# Side-chain swaps in a minibinder against bacterial DNA polymerase V

The starting design was a 63-residue minibinder with four strands and one helix, modelled against a sequence from bacterial DNA polymerase V. All structures and outcomes described here were predicted by computation, and none was measured.

Target: MGRGGKRAGAGRPPGTGKYGEPTTAMRLPISLAEQLREVLATWDRSRFEAIVPHLQRLRQRGENWPRLPLYSHGVAAGVPSAVTDEIEQNLDLHEYLTAHPEASFCVRAMGDSMIGAGIEAEDLLLVDTVPEPEDGDIVIVVVNGELTVKRLRCEGDRLALVPENPEYPILWLTEAIEFYLLGRVTHVIHAL

Starting design: GKLTIVLRKVSKKIVDFLVFDEDGEQLYAERITRKEVPKFFAAMVNLANSFGLSVGVKQEKRQ

Predicted starting complex, target first:
Amino acid sequence: MGRGGKRAGAGRPPGTGKYGEPTTAMRLPISLAEQLREVLATWDRSRFEAIVPHLQRLRQRGENWPRLPLYSHGVAAGVPSAVTDEIEQNLDLHEYLTAHPEASFCVRAMGDSMIGAGIEAEDLLLVDTVPEPEDGDIVIVVVNGELTVKRLRCEGDRLALVPENPEYPILWLTEAIEFYLLGRVTHVIHAL
Amino acid sequence: GKLTIVLRKVSKKIVDFLVFDEDGEQLYAERITRKEVPKFFAAMVNLANSFGLSVGVKQEKRQ
């Protein structure tokens, strides 16, 4: 399919959107869209690992990213402690929470199929793509055309995606079902 | 803006990893192993986010 030769949008009106310059079909300033296309045009399988340090440098450019002090002593639930409170470190939460920051991402939970596992709608889920998922892990998976979160069940040679809500059915992954396990959920961030 | 990752089965072990813009123009294509999908997905999401783009995912029903 010759998609590269069929571009619409000639004569775009001058824009004053979020970026203050005209945008393209990617909804980016044209200069940024060209940069992304250049990166993707030169990105191939043999250069995949070279992009990881680049992503790290982009993230580190955000020197104004909030950091959170972590105090050296915990807070007791019942009896106050007289120990001194010292800052152990200032956290970049992304680096602190993720074992593989460049191979991790967040998704926002939707619906209530995992409420029995303590995952509620609008929670943020941290996903690590490096470890192989194991029986009992909560996983992010592409199945039936959509991204979803479920508990993985492994029984012999069979895999199932198990909701943590009895109102939803277990999905046994037969050979007829195309699926992609994207990673393991390592943290749930629930706003109070 | 938004990019869409499309995963297209080629065989039991091989997948086409495709990336499209909002107009359906293909920006990237690589044939990878099924086991490589998670790392390609994470890298592409992080790259797109560095440009301020969100990412969706689809499975293509190639027949």

The binder sat across two target surfaces. Its third strand and helix residues such as M44, L47 and F51 met a helical region that included target L36, L40, W43 and F48. Binder F41, V57 and Q59 lay against the target's strands, around F105, V142 and Y180, while binder R34 formed a salt bridge with target E178. Each mutant was made from the best design so far, called the template.

1. F51N replaced a helix phenylalanine that rested on target Q35 and L36. The mutant was predicted to bind worse. The binder shifted, and N51 touched target L55 instead. A small polar amide was probably a poor substitute for a ring beside the target's leucine.

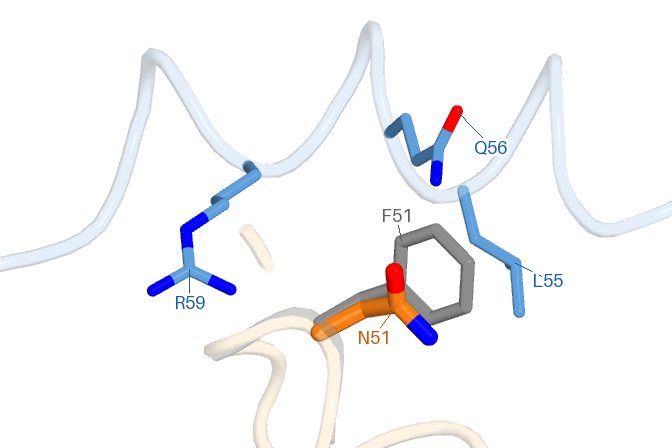
F51N near target L55, Q56 and R59, with the old side chain overlaid in gray, the new one in orange and the target in blue. The close-ups each come from a single predicted structure, whose polar contacts are dashed; the description keeps to bonds found in a majority of the models.

2. G24D/Y28E/K39Y/V57Q changed a loop glycine with no steady partner, a tyrosine on target L40 and W43, a lysine grazing F48, and a valine on V142 and L147. Predicted binding was far worse. In a shifted pose, D24 paired with target R12, E28 kept only L40, Y39 met F48, and Q57 moved to A109 and M110. Making two hydrophobic contacts polar may have outweighed the new salt bridge.

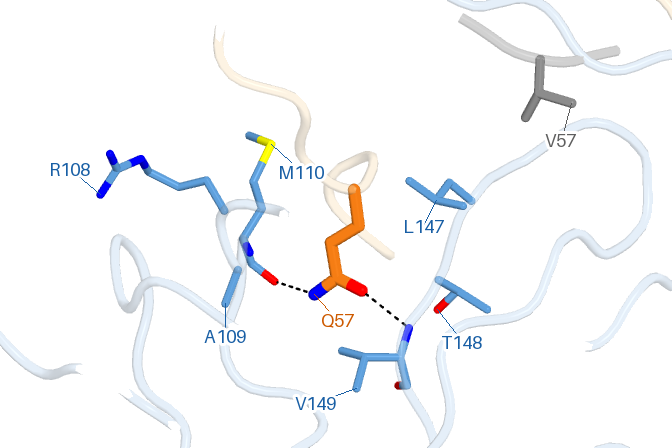
V57Q, with target A109, M110 and L147.

3. D23E/E30L/E36N/V45T altered an aspartate touching target A25, two glutamates at R45, and a valine brushing F105. This mutant was expected to bind far worse. It could not be placed reliably on the target, so its contacts were unknown. Removing both negative charges near target R45 was one possible cause.

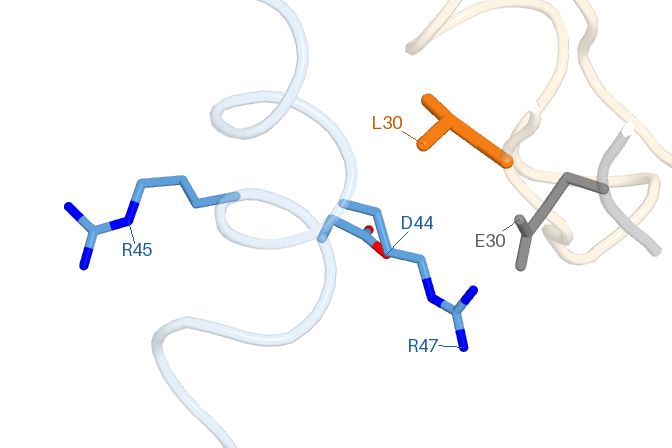
E30L, with target D44, R45 and R47.

4. In L27F/Y28W/V45Y/Q59E, the old leucine had touched target M26 and L40, the tyrosine L40 and W43, and the valine, lightly, F105. The glutamine had hydrogen-bonded to the target backbone at N144, G145 and E178. The mutant was predicted to bind better and became the template. As the pose shifted, F27 met target L36 and R37, and W28 met L40 and F48. Y45 lay along target F105 to V107 and bonded to the C106 backbone, while E59 kept the bonds to N144 and G145. The larger rings plausibly filled the interface more fully, though no swap was tested alone.

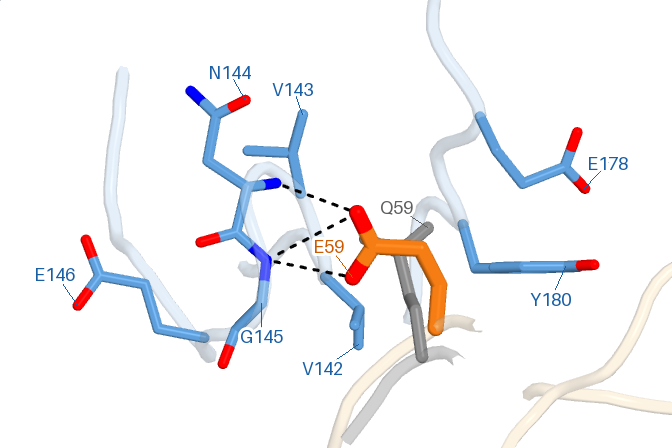
Q59E, with target N144, G145, E178 and Y180.

5. L7I/W28F/A43E/E59P changed a leucine on target Y180, the tryptophan on L40 and F48, an alanine on F48, and the glutamate bonded to the N144–G145 loop. Modelled binding was far worse. I7 and E43 kept their partners, F28 lay on target F48 and I51, and P59 touched only G145. Proline has no polar side chain, and the lost hydrogen bonds may have hurt, as may a charge beside target F48.

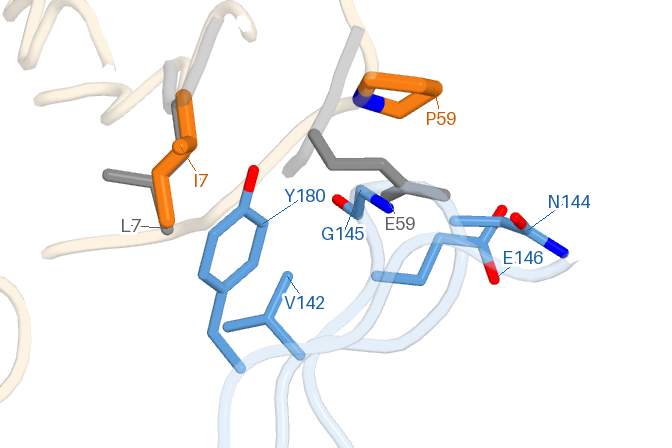
E59P and L7I, with target N144, G145 and Y180.

6. I32T swapped a third-strand isoleucine that only grazed target R45. The prediction was for far worse binding. T32 had no steady partner, and binder F27, W28 and A43 lost contact with target R37, L40 and F48, respectively. The old contact was too slight to explain this, so the isoleucine may have supported the binder's own fold.

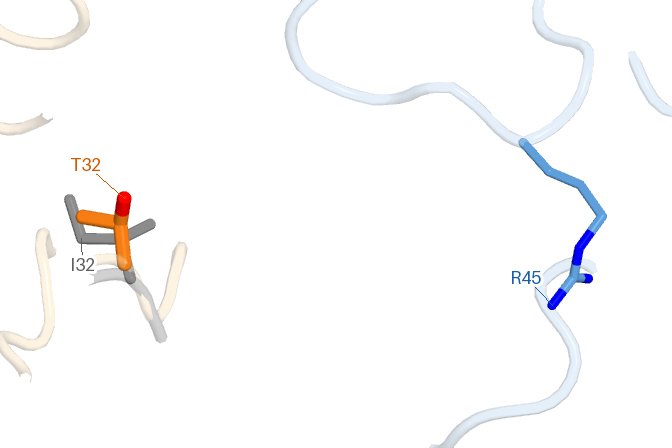
I32T, with target R45.

7. F40L replaced a helix phenylalanine lying against target F48. Predicted to bind better, this mutant became the template. The new leucine met target V52, and the binder resettled: W28 gained target I51, K39 gained V130, and A43 exchanged F48 for L55. The smaller, still hydrophobic side chain seemingly let the binder fit more comfortably along this target helix.

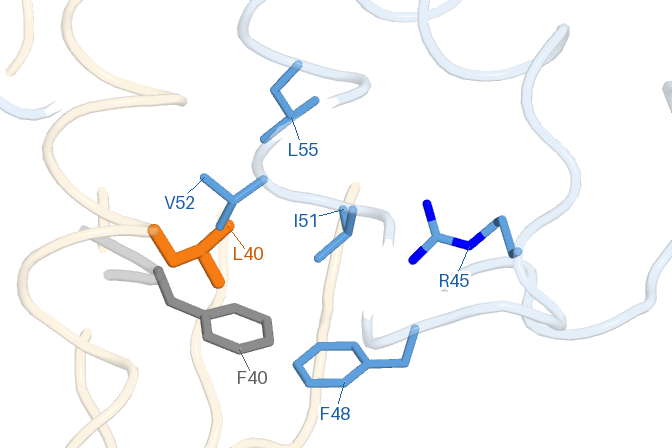
F40L, with target F48, I51, V52 and L55.

8. R34N/A42W/F51L/E59K changed the arginine paired with target E178, an alanine on F105, the ring on Q35, L36, V39 and Q60, and the glutamate at the N144–G145 loop. Computed binding was far worse. W42 reached a broad patch including target V107, I140 and L182, but N34 lost the salt bridge, L51 touched only L32, and K59 lost the loop hydrogen bonds. One well-packed tryptophan apparently could not offset those losses, or its bulk helped displace the binder.

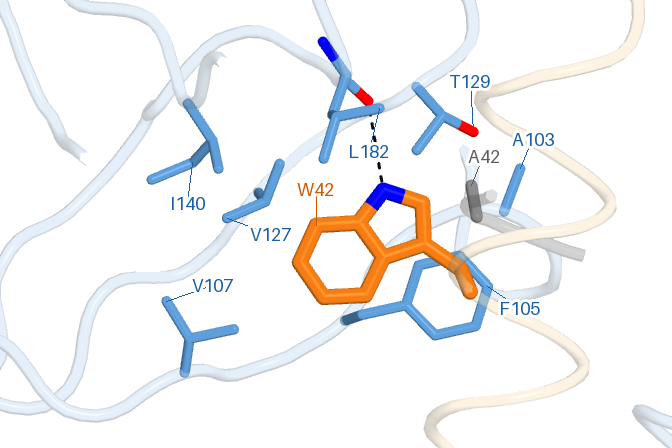
A42W, with target F105, V107, T129, I140 and L182.

9. A29I/N46T/L47F/E59F altered an alanine whose backbone bonded to target R45, an asparagine bonded to the S104 backbone, a leucine among L36, L55, L58 and R59, and the loop-binding glutamate. The mutant was predicted to bind far worse, and no dependable pose emerged. Crowding at binder position 47 or lost hydrogen bonds could have contributed.

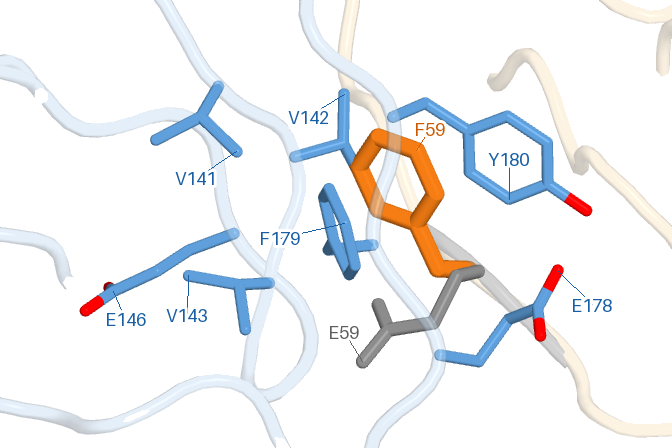
E59F overlaid on the template's pose, with target V142, V143, E178 and Y180.

10. L53E replaced a loop leucine nestled against target L32, A33 and L36. This single swap made predicted binding far worse. E53 found no steady partner, and in the shifted pose binder L47 left target L55. The nonpolar patch probably could not compensate a carboxylate for the water it would have to shed.

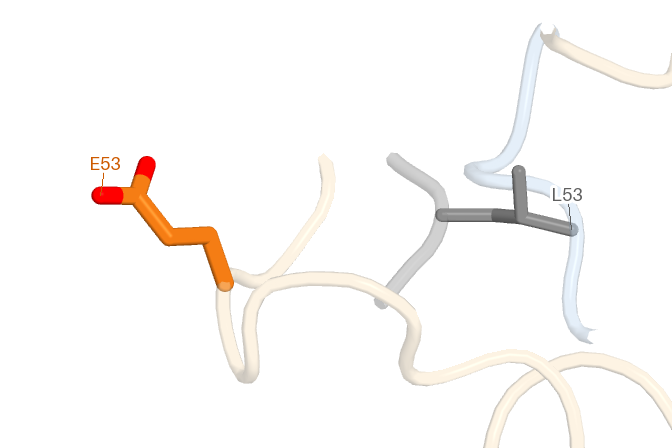
L53E, with the old binder laid onto the new pose.

11. S50L/F51K/K58V/E59R changed a serine bonded to the target Q60 backbone, the neighboring ring on L36 and V39, a lysine on G145, and the loop-binding glutamate. Binding was expected to be far worse. L50 kept only target R59, while K51 scarcely reached Q35, and V58 and R59 only skimmed G145. Hydrophobic packing and hydrogen bonding seemed to have weakened together.

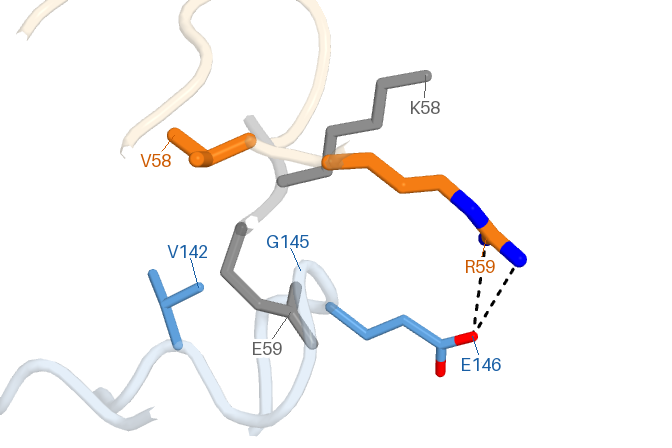
E59R and K58V, with target V142, G145 and E146.

12. W28Y/A29S/V57I/E59P altered the tryptophan on target L40 and I51, the alanine bonded to R45, the valine on V142 and L147, and again the glutamate at N144 and G145. The mutant was modelled as binding far worse. I57 kept both partners, but Y28 lost target I51, S29 lost R45, and P59 touched only G145. The missing loop bonds echoed mutant 5, although neither mutant isolated the proline.

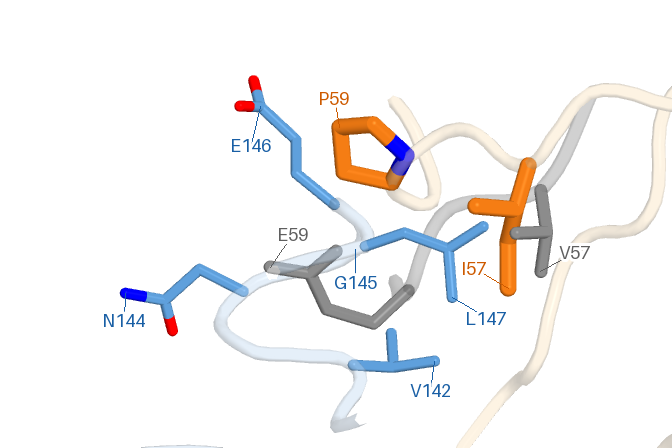
E59P and V57I, with target V142, N144, G145 and L147.

13. L7A/E25S/F27T/K58L changed a leucine on target Y180, a loop glutamate without a steady contact, the ring on R37, and the lysine on G145. Far worse binding was predicted, and the binder's placement was uncertain. Shrinking two hydrophobic strand residues may have weakened the interface or the fold.

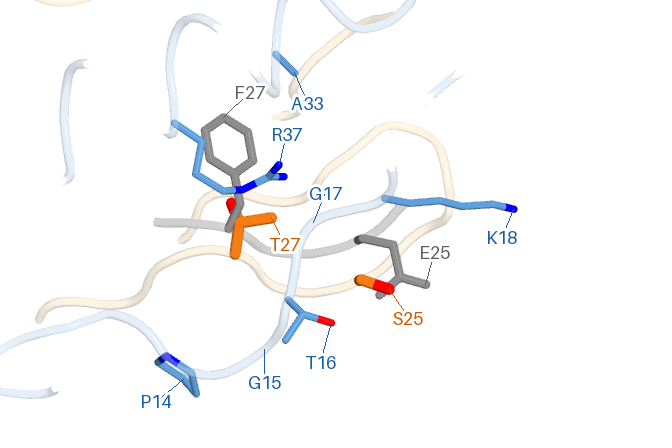
F27T and E25S overlaid on the template's pose, with target K18, A33 and R37.

14. R34H/L40K/L53V/K58E replaced the arginine paired with target E178, the leucine on V52, the leucine on L32, A33 and L36, and the lysine on G145. Predicted binding was again far worse. With no trustworthy pose to inspect, a lost salt bridge and a charge facing target V52 were only plausible explanations.

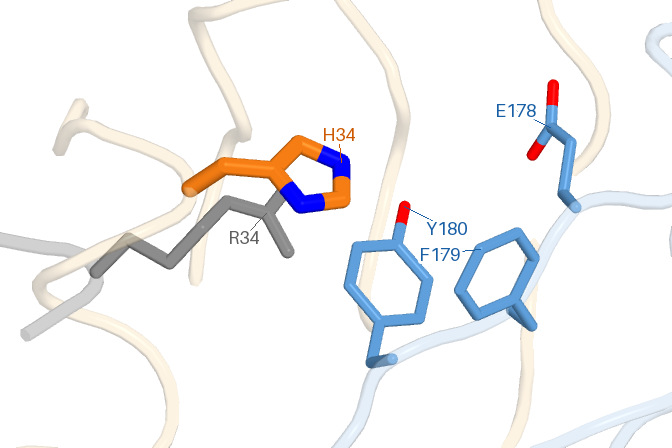
R34H, with target E178, F179 and Y180.

15. K39L swapped a helix lysine that leaned on target V130. The mutant was predicted to bind about as well as the template, which was retained. L39 touched target V52 and A103 instead, suggesting an even exchange of contacts.

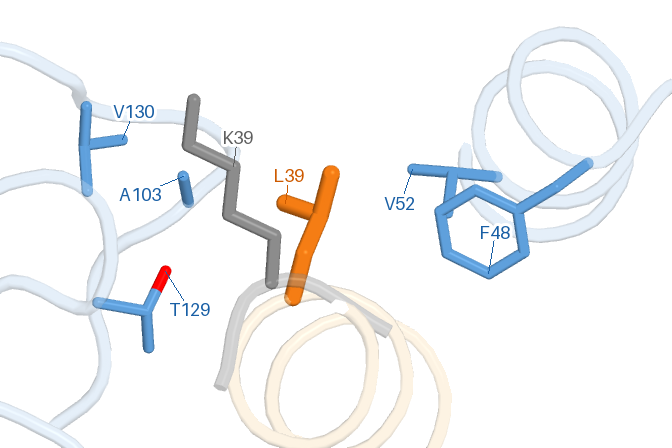
K39L, with target V52, A103 and V130.

The best design was mutant 7, carrying L27F/Y28W/F40L/V45Y/Q59E. It had a confidently modelled interface and was predicted to bind far better than the starting design.

Final design: GKLTIVLRKVSKKIVDFLVFDEDGEQFWAERITRKEVPKLFAAMYNLANSFGLSVGVKEEKRQ

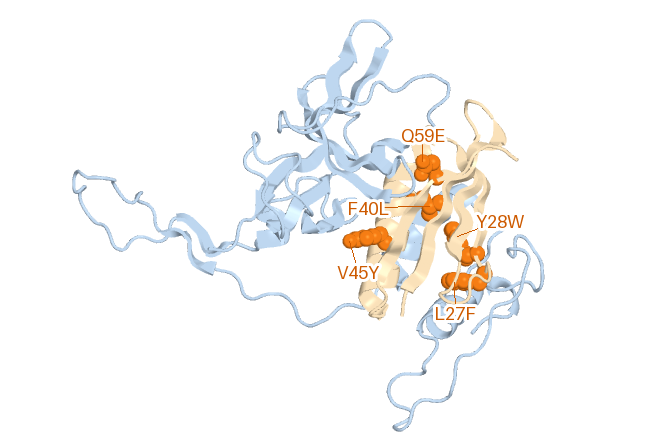
The final complex, with the target in pale blue, the binder in pale orange and the side chains that differ from the start as orange spheres.

Against the target's helices, the predictions favored hydrophobic side chains of suitable size. Single swaps gave the clearest evidence: phenylalanine at binder position 51 and leucine at 53, both beside target L36, and leucine in preference to phenylalanine at 40, beside target V52. Isoleucine was favored over threonine at binder position 32 despite its modest contact, whereas position 39 accepted lysine or leucine.

Combined swaps gave less direct support for aromatic binder residues F27 and W28 on the target's helices, Y45 on target F105, a nonpolar V57 on target V142 and L147, R34 paired with target E178, and E59 hydrogen-bonded to the target's N144–G145 loop. The predictions argued against putting polar or charged groups on the hydrophobic patches, and against adding bulk while giving up those polar links.